User: What surface does this antibody Fv cover on small ribosomal subunit protein uS17?

Target: MEARNLRKTRTGVVTSNKMEKTITVAVERKVKHPIYGKFVKKTTKFHAHDDKNECSIGDIVKIMETRPLSKTKRWRLVEVVEKVK

Starting design: VH: EVQLQESGPSLVKPSQTLSLTCSVTGDSVARDSWSWIRKFPGNKLEYMGYISSKGRIYYHPSLKSRISITRDTSKNQHYLQLSSVTTEDTATYYCANAYGYYWGEGTLVTVSA VL: DIVLTQSPATLSVTPGDSVSLSCRASQSVDEYLHWYQQKSHESPRLLIKYADELQSGIPSRFSGSGSGTDFTLSINSVETEDFGMYFCQQSLKNPETFGGGTKLEIK

Advisor: The heavy chain covers a polar loop around target Lys52, Asn53 and Glu54. The light chain covers Glu20, Lys21, His49, Asp51 and a basic patch around Arg76. Numbering runs sequentially along each chain, and residues without a chain label are the target's. Every structure and outcome here is computed, not measured. Each trial is compared with the reference, the best design so far.

User: Heavy-chain Ala98 contacts target Lys52, and light-chain Tyr32 and Tyr50 rest on Arg76. What does heavy-chain Ala98→Asp + light-chain Tyr32→Val + Tyr50→Trp do to binding?

Advisor: It is predicted to impair binding. The tryptophan spreads over His49, Thr66 and Arg76, but the valine loses Arg76. The aspartate sits near Asp51, where like charges probably repel.

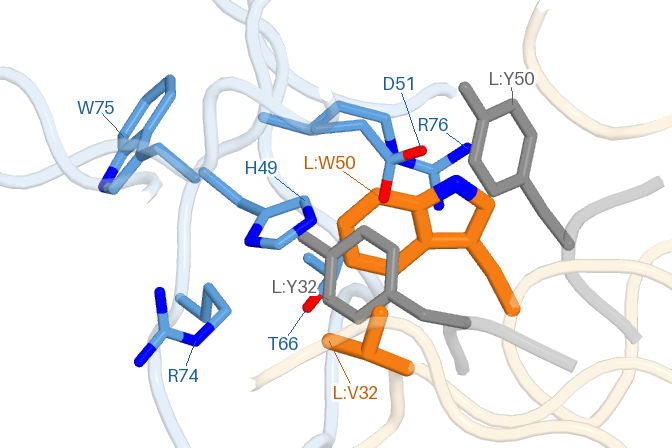
Light-chain Tyr50→Trp + Tyr32→Val near target His49, Thr66 and Arg76, with old side chains gray, new ones orange and target residues blue. Throughout, dashed lines are the polar contacts of just the one model drawn; the text goes by what most predictions agree on, which may be fewer bonds.

User: Heavy-chain Tyr58 grazes Glu20, while light-chain Ser91 hydrogen-bonds to Asp51 and, through its backbone, Lys21 and His49. Should heavy-chain Tyr58→Trp + light-chain Ser91→Thr keep, gain or lose binding?

Advisor: It is expected to keep it, and the reference stays. Threonine retains a hydroxyl and the same bonds, while the tryptophan remains peripheral.

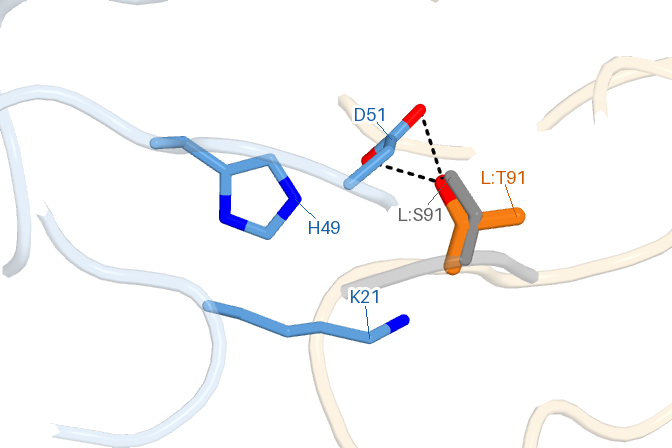
Light-chain Ser91→Thr near target Lys21, His49 and Asp51.

User: In CDR-H2, heavy-chain Tyr50 hydrogen-bonds to Lys52 and Asn53, and heavy-chain Lys54 reaches Ser56, Asp59 and Lys83. Predict the consequence of heavy-chain Tyr50→Phe + Lys54→Pro.

Advisor: Probably stronger engagement, so this becomes the reference. The old hydrogen bonds and salt bridge go, but phenylalanine packs against Lys52 and proline against Glu54. Heavy-chain Ser52 gains a bond to Asn53's backbone. Proline may stiffen the loop favorably, though neither change is tested alone.

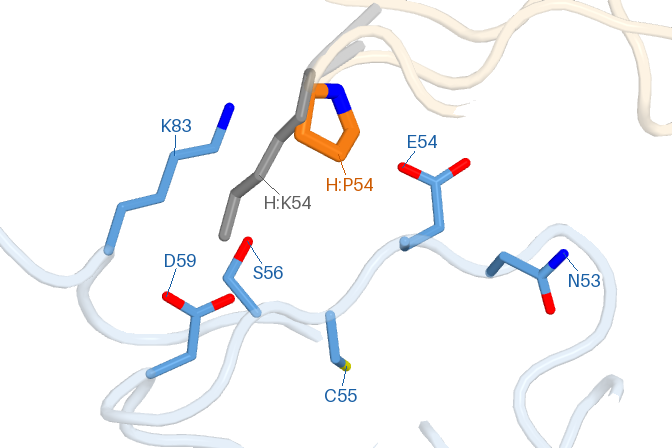
Heavy-chain Lys54→Pro near target Glu54, Ser56, Asp59 and Lys83.

User: Heavy-chain Ala98 bonds to Lys52 through its backbone, and light-chain Asp30 bonds to Ser70. Would heavy-chain Ala98→Thr + light-chain Asp30→Glu bind any differently?

Advisor: Yes, far more weakly in the prediction. Both keep touching their partners but lose the hydrogen bonds, and heavy-chain Ser33 and Ser53 release Glu54. The branched threonine may crowd the target's loop.

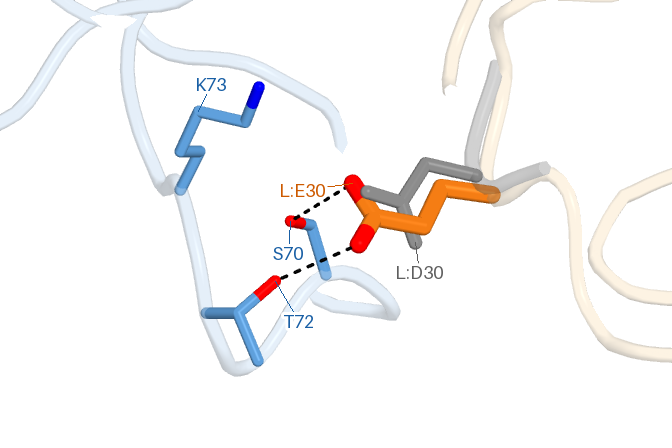
Light-chain Asp30→Glu near target Ser70, Thr72 and Lys73.

User: Heavy-chain Ser33 bonds to Glu54, light-chain Tyr32 lies against His49 and Arg76, and light-chain Ser91 bonds to Asp51. How does heavy-chain Ser33→Gly + light-chain Tyr32→Phe + Ser91→Val alter recognition?

Advisor: Predicted recognition worsens. Phenylalanine preserves the packing and adds Thr66, but glycine makes no lasting contact and valine only leans on Asp51. Both carboxylates lose hydroxyl partners, a plausible cost.

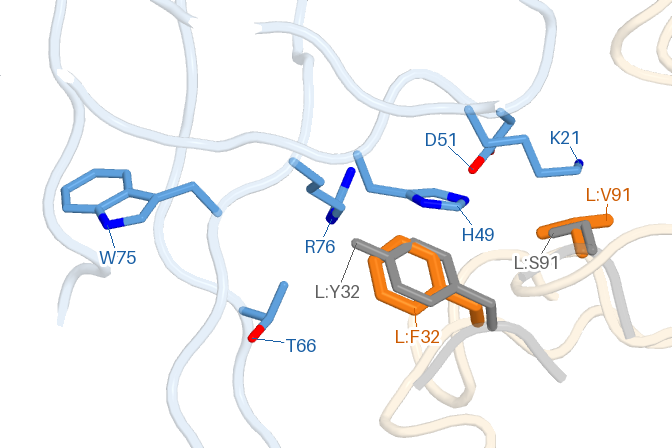
Light-chain Tyr32→Phe + Ser91→Val near target His49, Asp51 and Arg76.

User: Heavy-chain Pro54 rests on Glu54, and light-chain Ser91 bonds to Asp51. Is binding lost with heavy-chain Pro54→Lys + light-chain Ser91→Thr?

Advisor: Yes, modelled binding declines. Lysine regains its salt bridge with Asp59, yet heavy-chain Ser52 loses Asn53. Threonine keeps its bonds and appeared harmless earlier, so losing proline is the likelier cause.

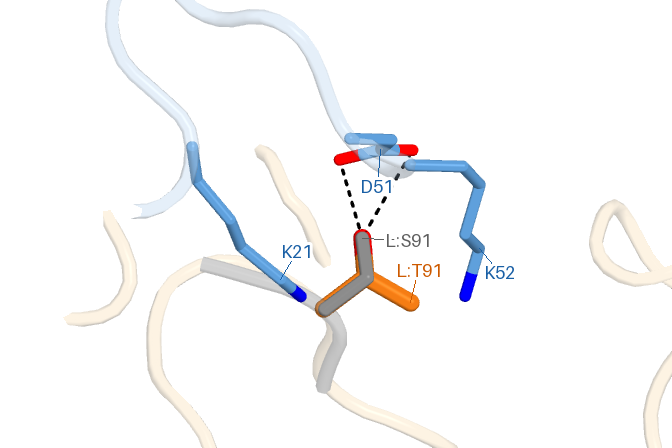
Light-chain Ser91→Thr near target Lys21, Asp51 and Lys52.

User: Light-chain Glu31 forms salt bridges with Arg7 and Arg76, and light-chain Tyr50 lies against Arg76. Explain what light-chain Glu31→Gln + Tyr50→Met does.

Advisor: It impairs predicted binding. Methionine still meets Arg76, but the neutral glutamine loses both salt bridges and merely brushes Arg67 and Ser70. This basic patch probably needs the negative charge.

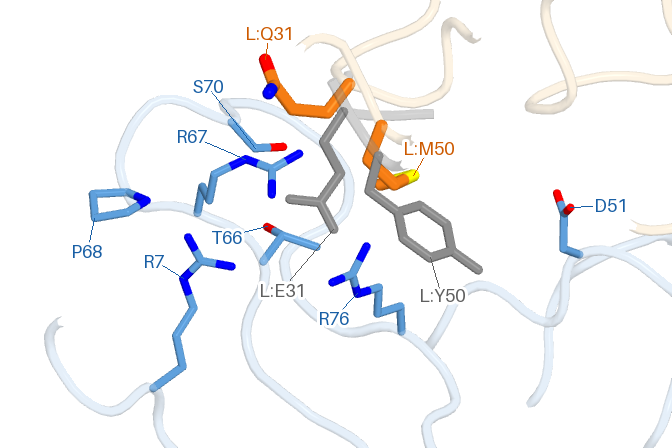
Light-chain Glu31→Gln + Tyr50→Met near target Arg7, Arg67 and Arg76.

User: Heavy-chain Ser53 and Pro54 contact Glu54, and light-chain Ser91 holds Asp51. Should heavy-chain Ser53→His + Pro54→Lys + light-chain Ser91→Gln keep, gain or lose binding?

Advisor: It is expected to lose a great deal. No reliable arrangement of the complex emerges, so contacts cannot explain it. Larger side chains may not fit where the serines sat.

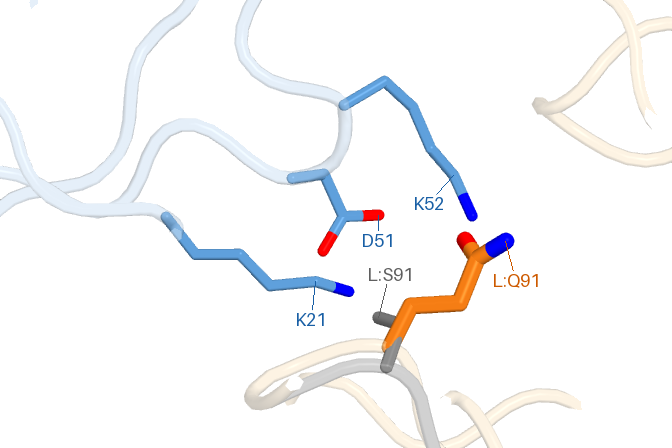
Light-chain Ser91→Gln laid onto the reference pose, near target Lys21, Asp51 and Lys52.

User: Heavy-chain Ser53 bonds to Glu54, light-chain Asp30 to Ser70, and light-chain Ser91 to Asp51. What follows from heavy-chain Ser53→Ile + light-chain Asp30→Glu + Ser91→Met?

Advisor: Probably weaker engagement. Isoleucine packs against Glu54 and bonds only through its backbone, glutamate moves to Leu69, and methionine loses Asp51. Short polar side chains seem better matched to these partners.

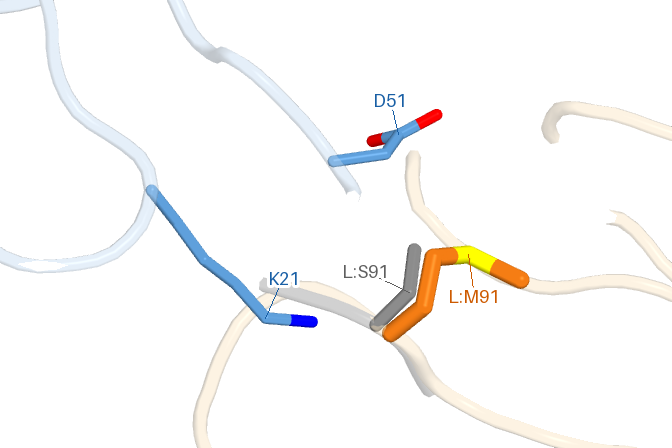
Light-chain Ser91→Met near target Lys21 and Asp51.

User: Heavy-chain Phe50 lies against Lys52, and heavy-chain Arg56 against Asn53. Would heavy-chain Phe50→Glu + Arg56→Ser bind differently?

Advisor: Yes, it is predicted to bind more weakly. Glutamate gains a salt bridge with Lys52, while serine hardly reaches Asn53. The charge pair apparently cannot make up for two smaller side chains covering less of the loop.

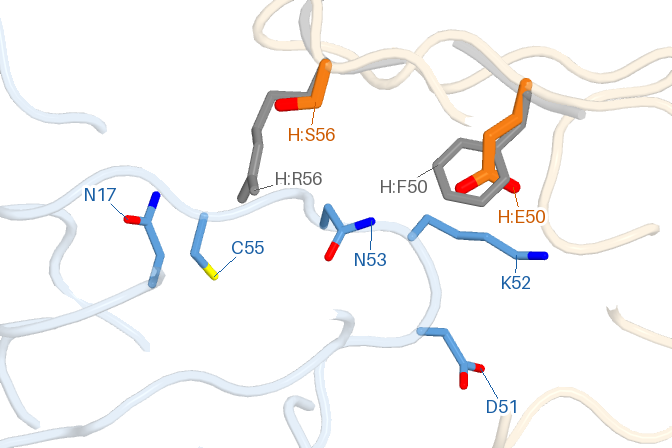
Heavy-chain Phe50→Glu + Arg56→Ser near target Lys52 and Asn53.

User: Heavy-chain Ser52 bonds to Asn53's backbone. Light-chain His34 skims Asp51, which light-chain Ser91 bonds to. How does heavy-chain Ser52→Gln + light-chain His34→Arg + Ser91→Asp alter recognition?

Advisor: Predicted recognition worsens sharply, with no dependable placement of the binder. An aspartate facing Asp51 could repel it, and the larger residues could crowd the site, but this is conjecture.

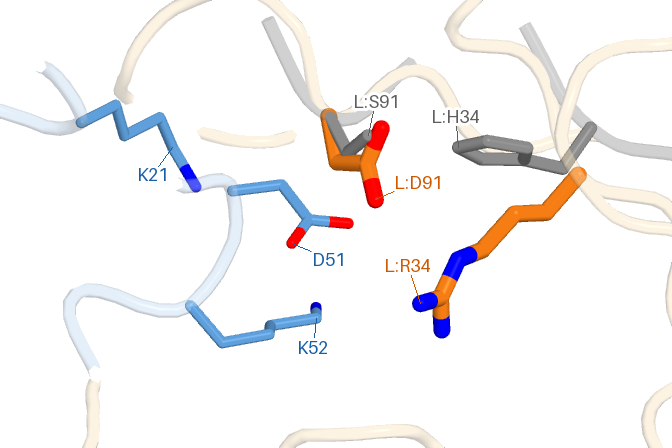
Light-chain Ser91→Asp + His34→Arg near target Lys21, Asp51 and Lys52.

User: Heavy-chain Phe50 and Ala98 contact Lys52, and light-chain Asn94 bonds to Glu20 and Lys21. Is binding lost with heavy-chain Phe50→Lys + Ala98→Gln + light-chain Asn94→Tyr?

Advisor: Yes, computed binding falls steeply. The new lysine approaches Lys21, probably repelling it, and glutamine loses the backbone bond to Lys52. Tyrosine trades its predecessor's bonds for one to Asn53, and both heavy-chain serines holding Glu54 let go.

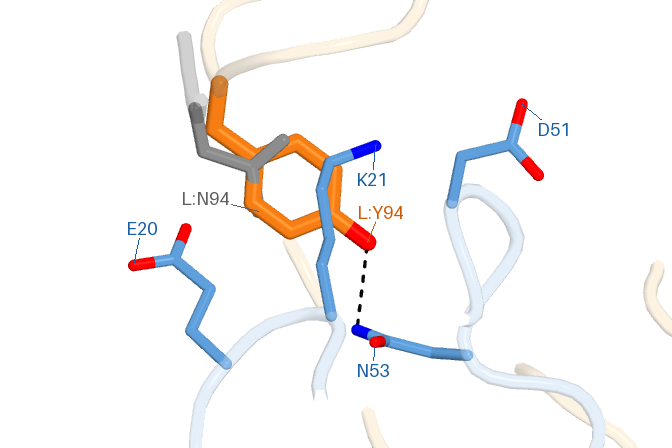
Light-chain Asn94→Tyr near target Glu20, Lys21 and Asn53.

User: Heavy-chain Ser53 bonds to Glu54, and light-chain Asn94 to Glu20 and Lys21. What does heavy-chain Ser53→Asn + light-chain Asn94→Leu do?

Advisor: It is predicted to impair binding severely, and the binder shifts position. Asparagine bonds to Lys83 instead of Glu54, while leucine only packs against Glu20 and Lys21. Leaving these charged groups without their bonds probably costs more than packing returns.

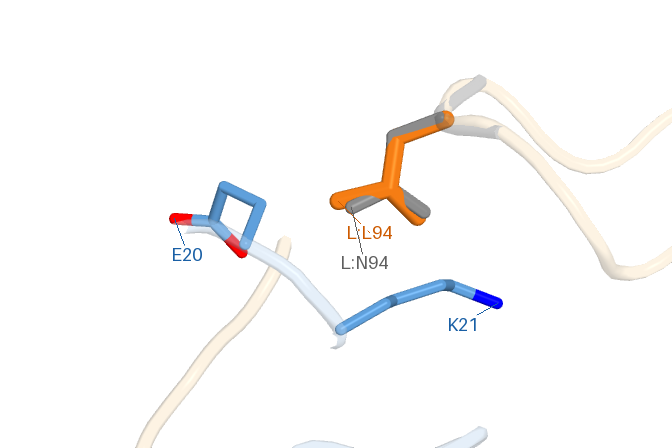
Light-chain Asn94→Leu near target Glu20 and Lys21.

User: Heavy-chain Phe50 and Arg56 rest on Lys52 and Asn53, while light-chain Leu92 grazes Lys21, His49 and Lys73. Should heavy-chain Phe50→Trp + Arg56→Tyr + light-chain Leu92→Met keep, gain or lose binding?

Advisor: It is expected to gain binding, and becomes the reference. Tryptophan packs against Lys52 and bonds to its backbone, tyrosine covers Asn53, and methionine stays marginal. Light-chain Tyr50 gains a bond to Asp51, although two bonds elsewhere disappear. Broad rings may suit this loop, but the changes cannot be separated.

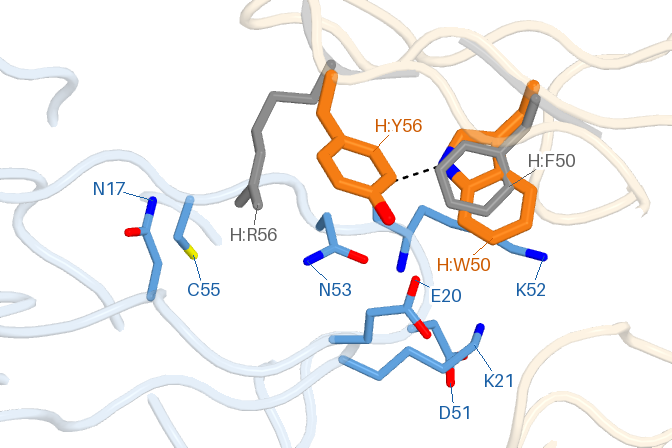
Heavy-chain Arg56→Tyr + Phe50→Trp near target Lys52 and Asn53.

User: Heavy-chain Tyr56 covers Asn53, and light-chain Tyr50 contacts Asp51 and Arg76. Predict the consequence of heavy-chain Tyr56→Phe + light-chain Tyr50→Arg.

Advisor: Probably much weaker engagement. The complex cannot be modelled with confidence, so any reason is tentative, but an arginine beside Arg76 would add positive charge to an already basic patch.

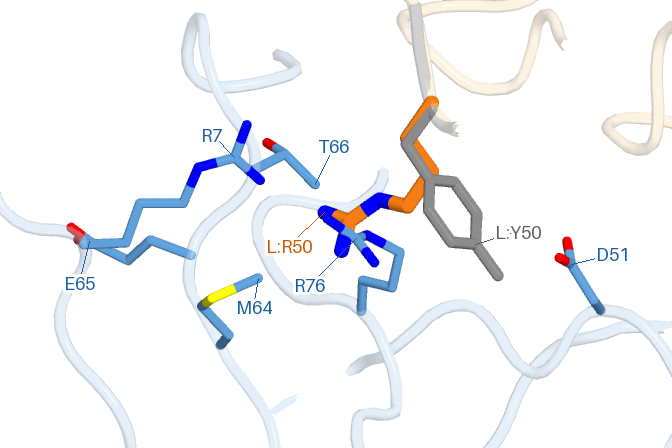
Light-chain Tyr50→Arg laid onto the reference pose, near target Arg7, Asp51 and Arg76.

User: Heavy-chain Ser33 bonds to Glu54, and light-chain Glu53 pairs with Arg76. Would heavy-chain Ser33→Tyr + light-chain Glu53→Trp bind differently?

Advisor: Yes, more weakly in the model. Tyrosine still bonds to Glu54, though heavy-chain Ser53 no longer does. Tryptophan settles against Arg4, and the lost salt bridge with Arg76 may contribute.

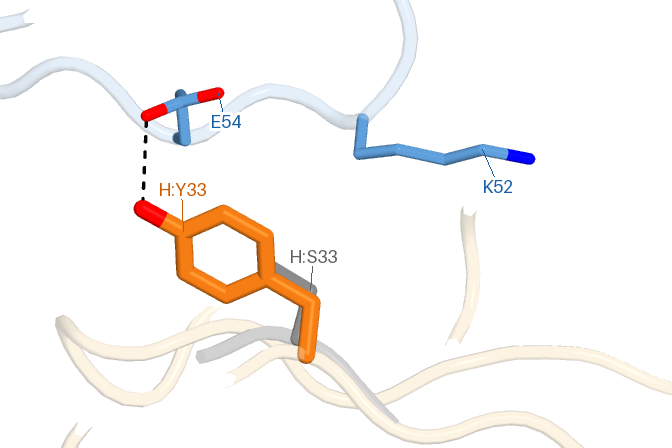
Heavy-chain Ser33→Tyr near target Lys52 and Glu54.

User: Heavy-chain Ser52 bonds to Asn53's backbone, and light-chain Tyr32 lies against His49 and Arg76. How does heavy-chain Ser52→Ile + light-chain Tyr32→Pro alter recognition?

Advisor: Predicted recognition worsens. Isoleucine packs against Lys52 and Glu54, perhaps displacing heavy-chain Ser33 and Ser53, which lose their bonds to Glu54. Proline, like valine earlier, touches His49 but falls short of Arg76.

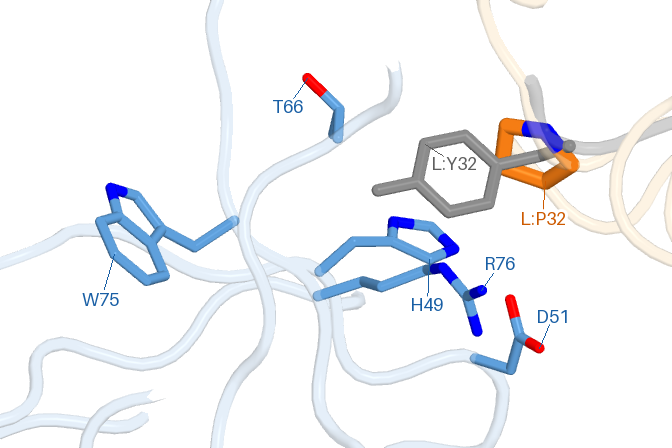
Light-chain Tyr32→Pro near target His49 and Arg76.

User: Light-chain Asp30 bonds to Ser70, while light-chain Tyr50 bonds to Asp51 and rests on Arg76. Is binding lost with light-chain Asp30→Ala + Tyr50→Leu?

Advisor: Yes, predicted binding declines. Alanine scarcely reaches Ser70, and leucine gives up both partners for a backbone bond to Arg67. That seems too little to replace the polar contacts and ring.

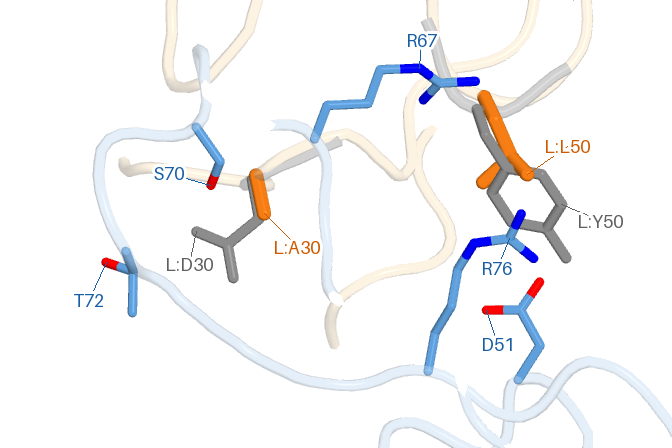
Light-chain Tyr50→Leu + Asp30→Ala near target Asp51, Ser70 and Arg76.

User: Which design comes out best, and what does this target want?

Advisor: The best carries heavy-chain Tyr50→Trp + Lys54→Pro + Arg56→Tyr + light-chain Leu92→Met. Its interface is confidently modelled, and it is predicted to bind better than the start.

Its sequence: VH: EVQLQESGPSLVKPSQTLSLTCSVTGDSVARDSWSWIRKFPGNKLEYMGWISSPGYIYYHPSLKSRISITRDTSKNQHYLQLSSVTTEDTATYYCANAYGYYWGEGTLVTVSA VL: DIVLTQSPATLSVTPGDSVSLSCRASQSVDEYLHWYQQKSHESPRLLIKYADELQSGIPSRFSGSGSGTDFTLSINSVETEDFGMYFCQQSMKNPETFGGGTKLEIK

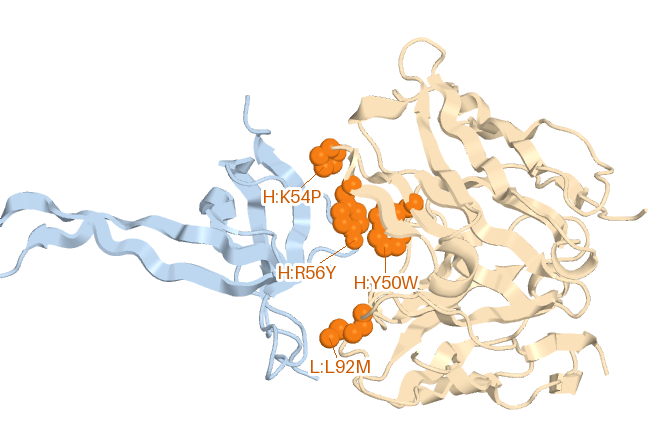
The final complex, with the target pale blue, the binder pale orange and side chains differing from the start as orange spheres.

Changes came in groups, so preferences at single positions are inferences. Over target Lys52 to Glu54, the predictions favor rings at heavy-chain 50 and 56, proline at 54, alanine at 98, and serines at 33, 52 and 53 for hydrogen bonds. Heavy-chain Tyr47 and Tyr99 and light-chain Glu96 also hold Lys52 in the best design, though they are never varied.

On the light chain, the predictions favor a small hydroxyl side chain at 91 for target Asp51, asparagine at 94 for Glu20, and aspartate at 30 for Ser70. Around target Arg76, they favor glutamates at light-chain 31 and 53 and tyrosines at 32 and 50.

They disfavor acids beside target Asp51, bases beside Lys21 or Arg76, and bulky replacements for the small hydrogen-bonding residues. An added salt bridge alone is no assurance of better predicted binding.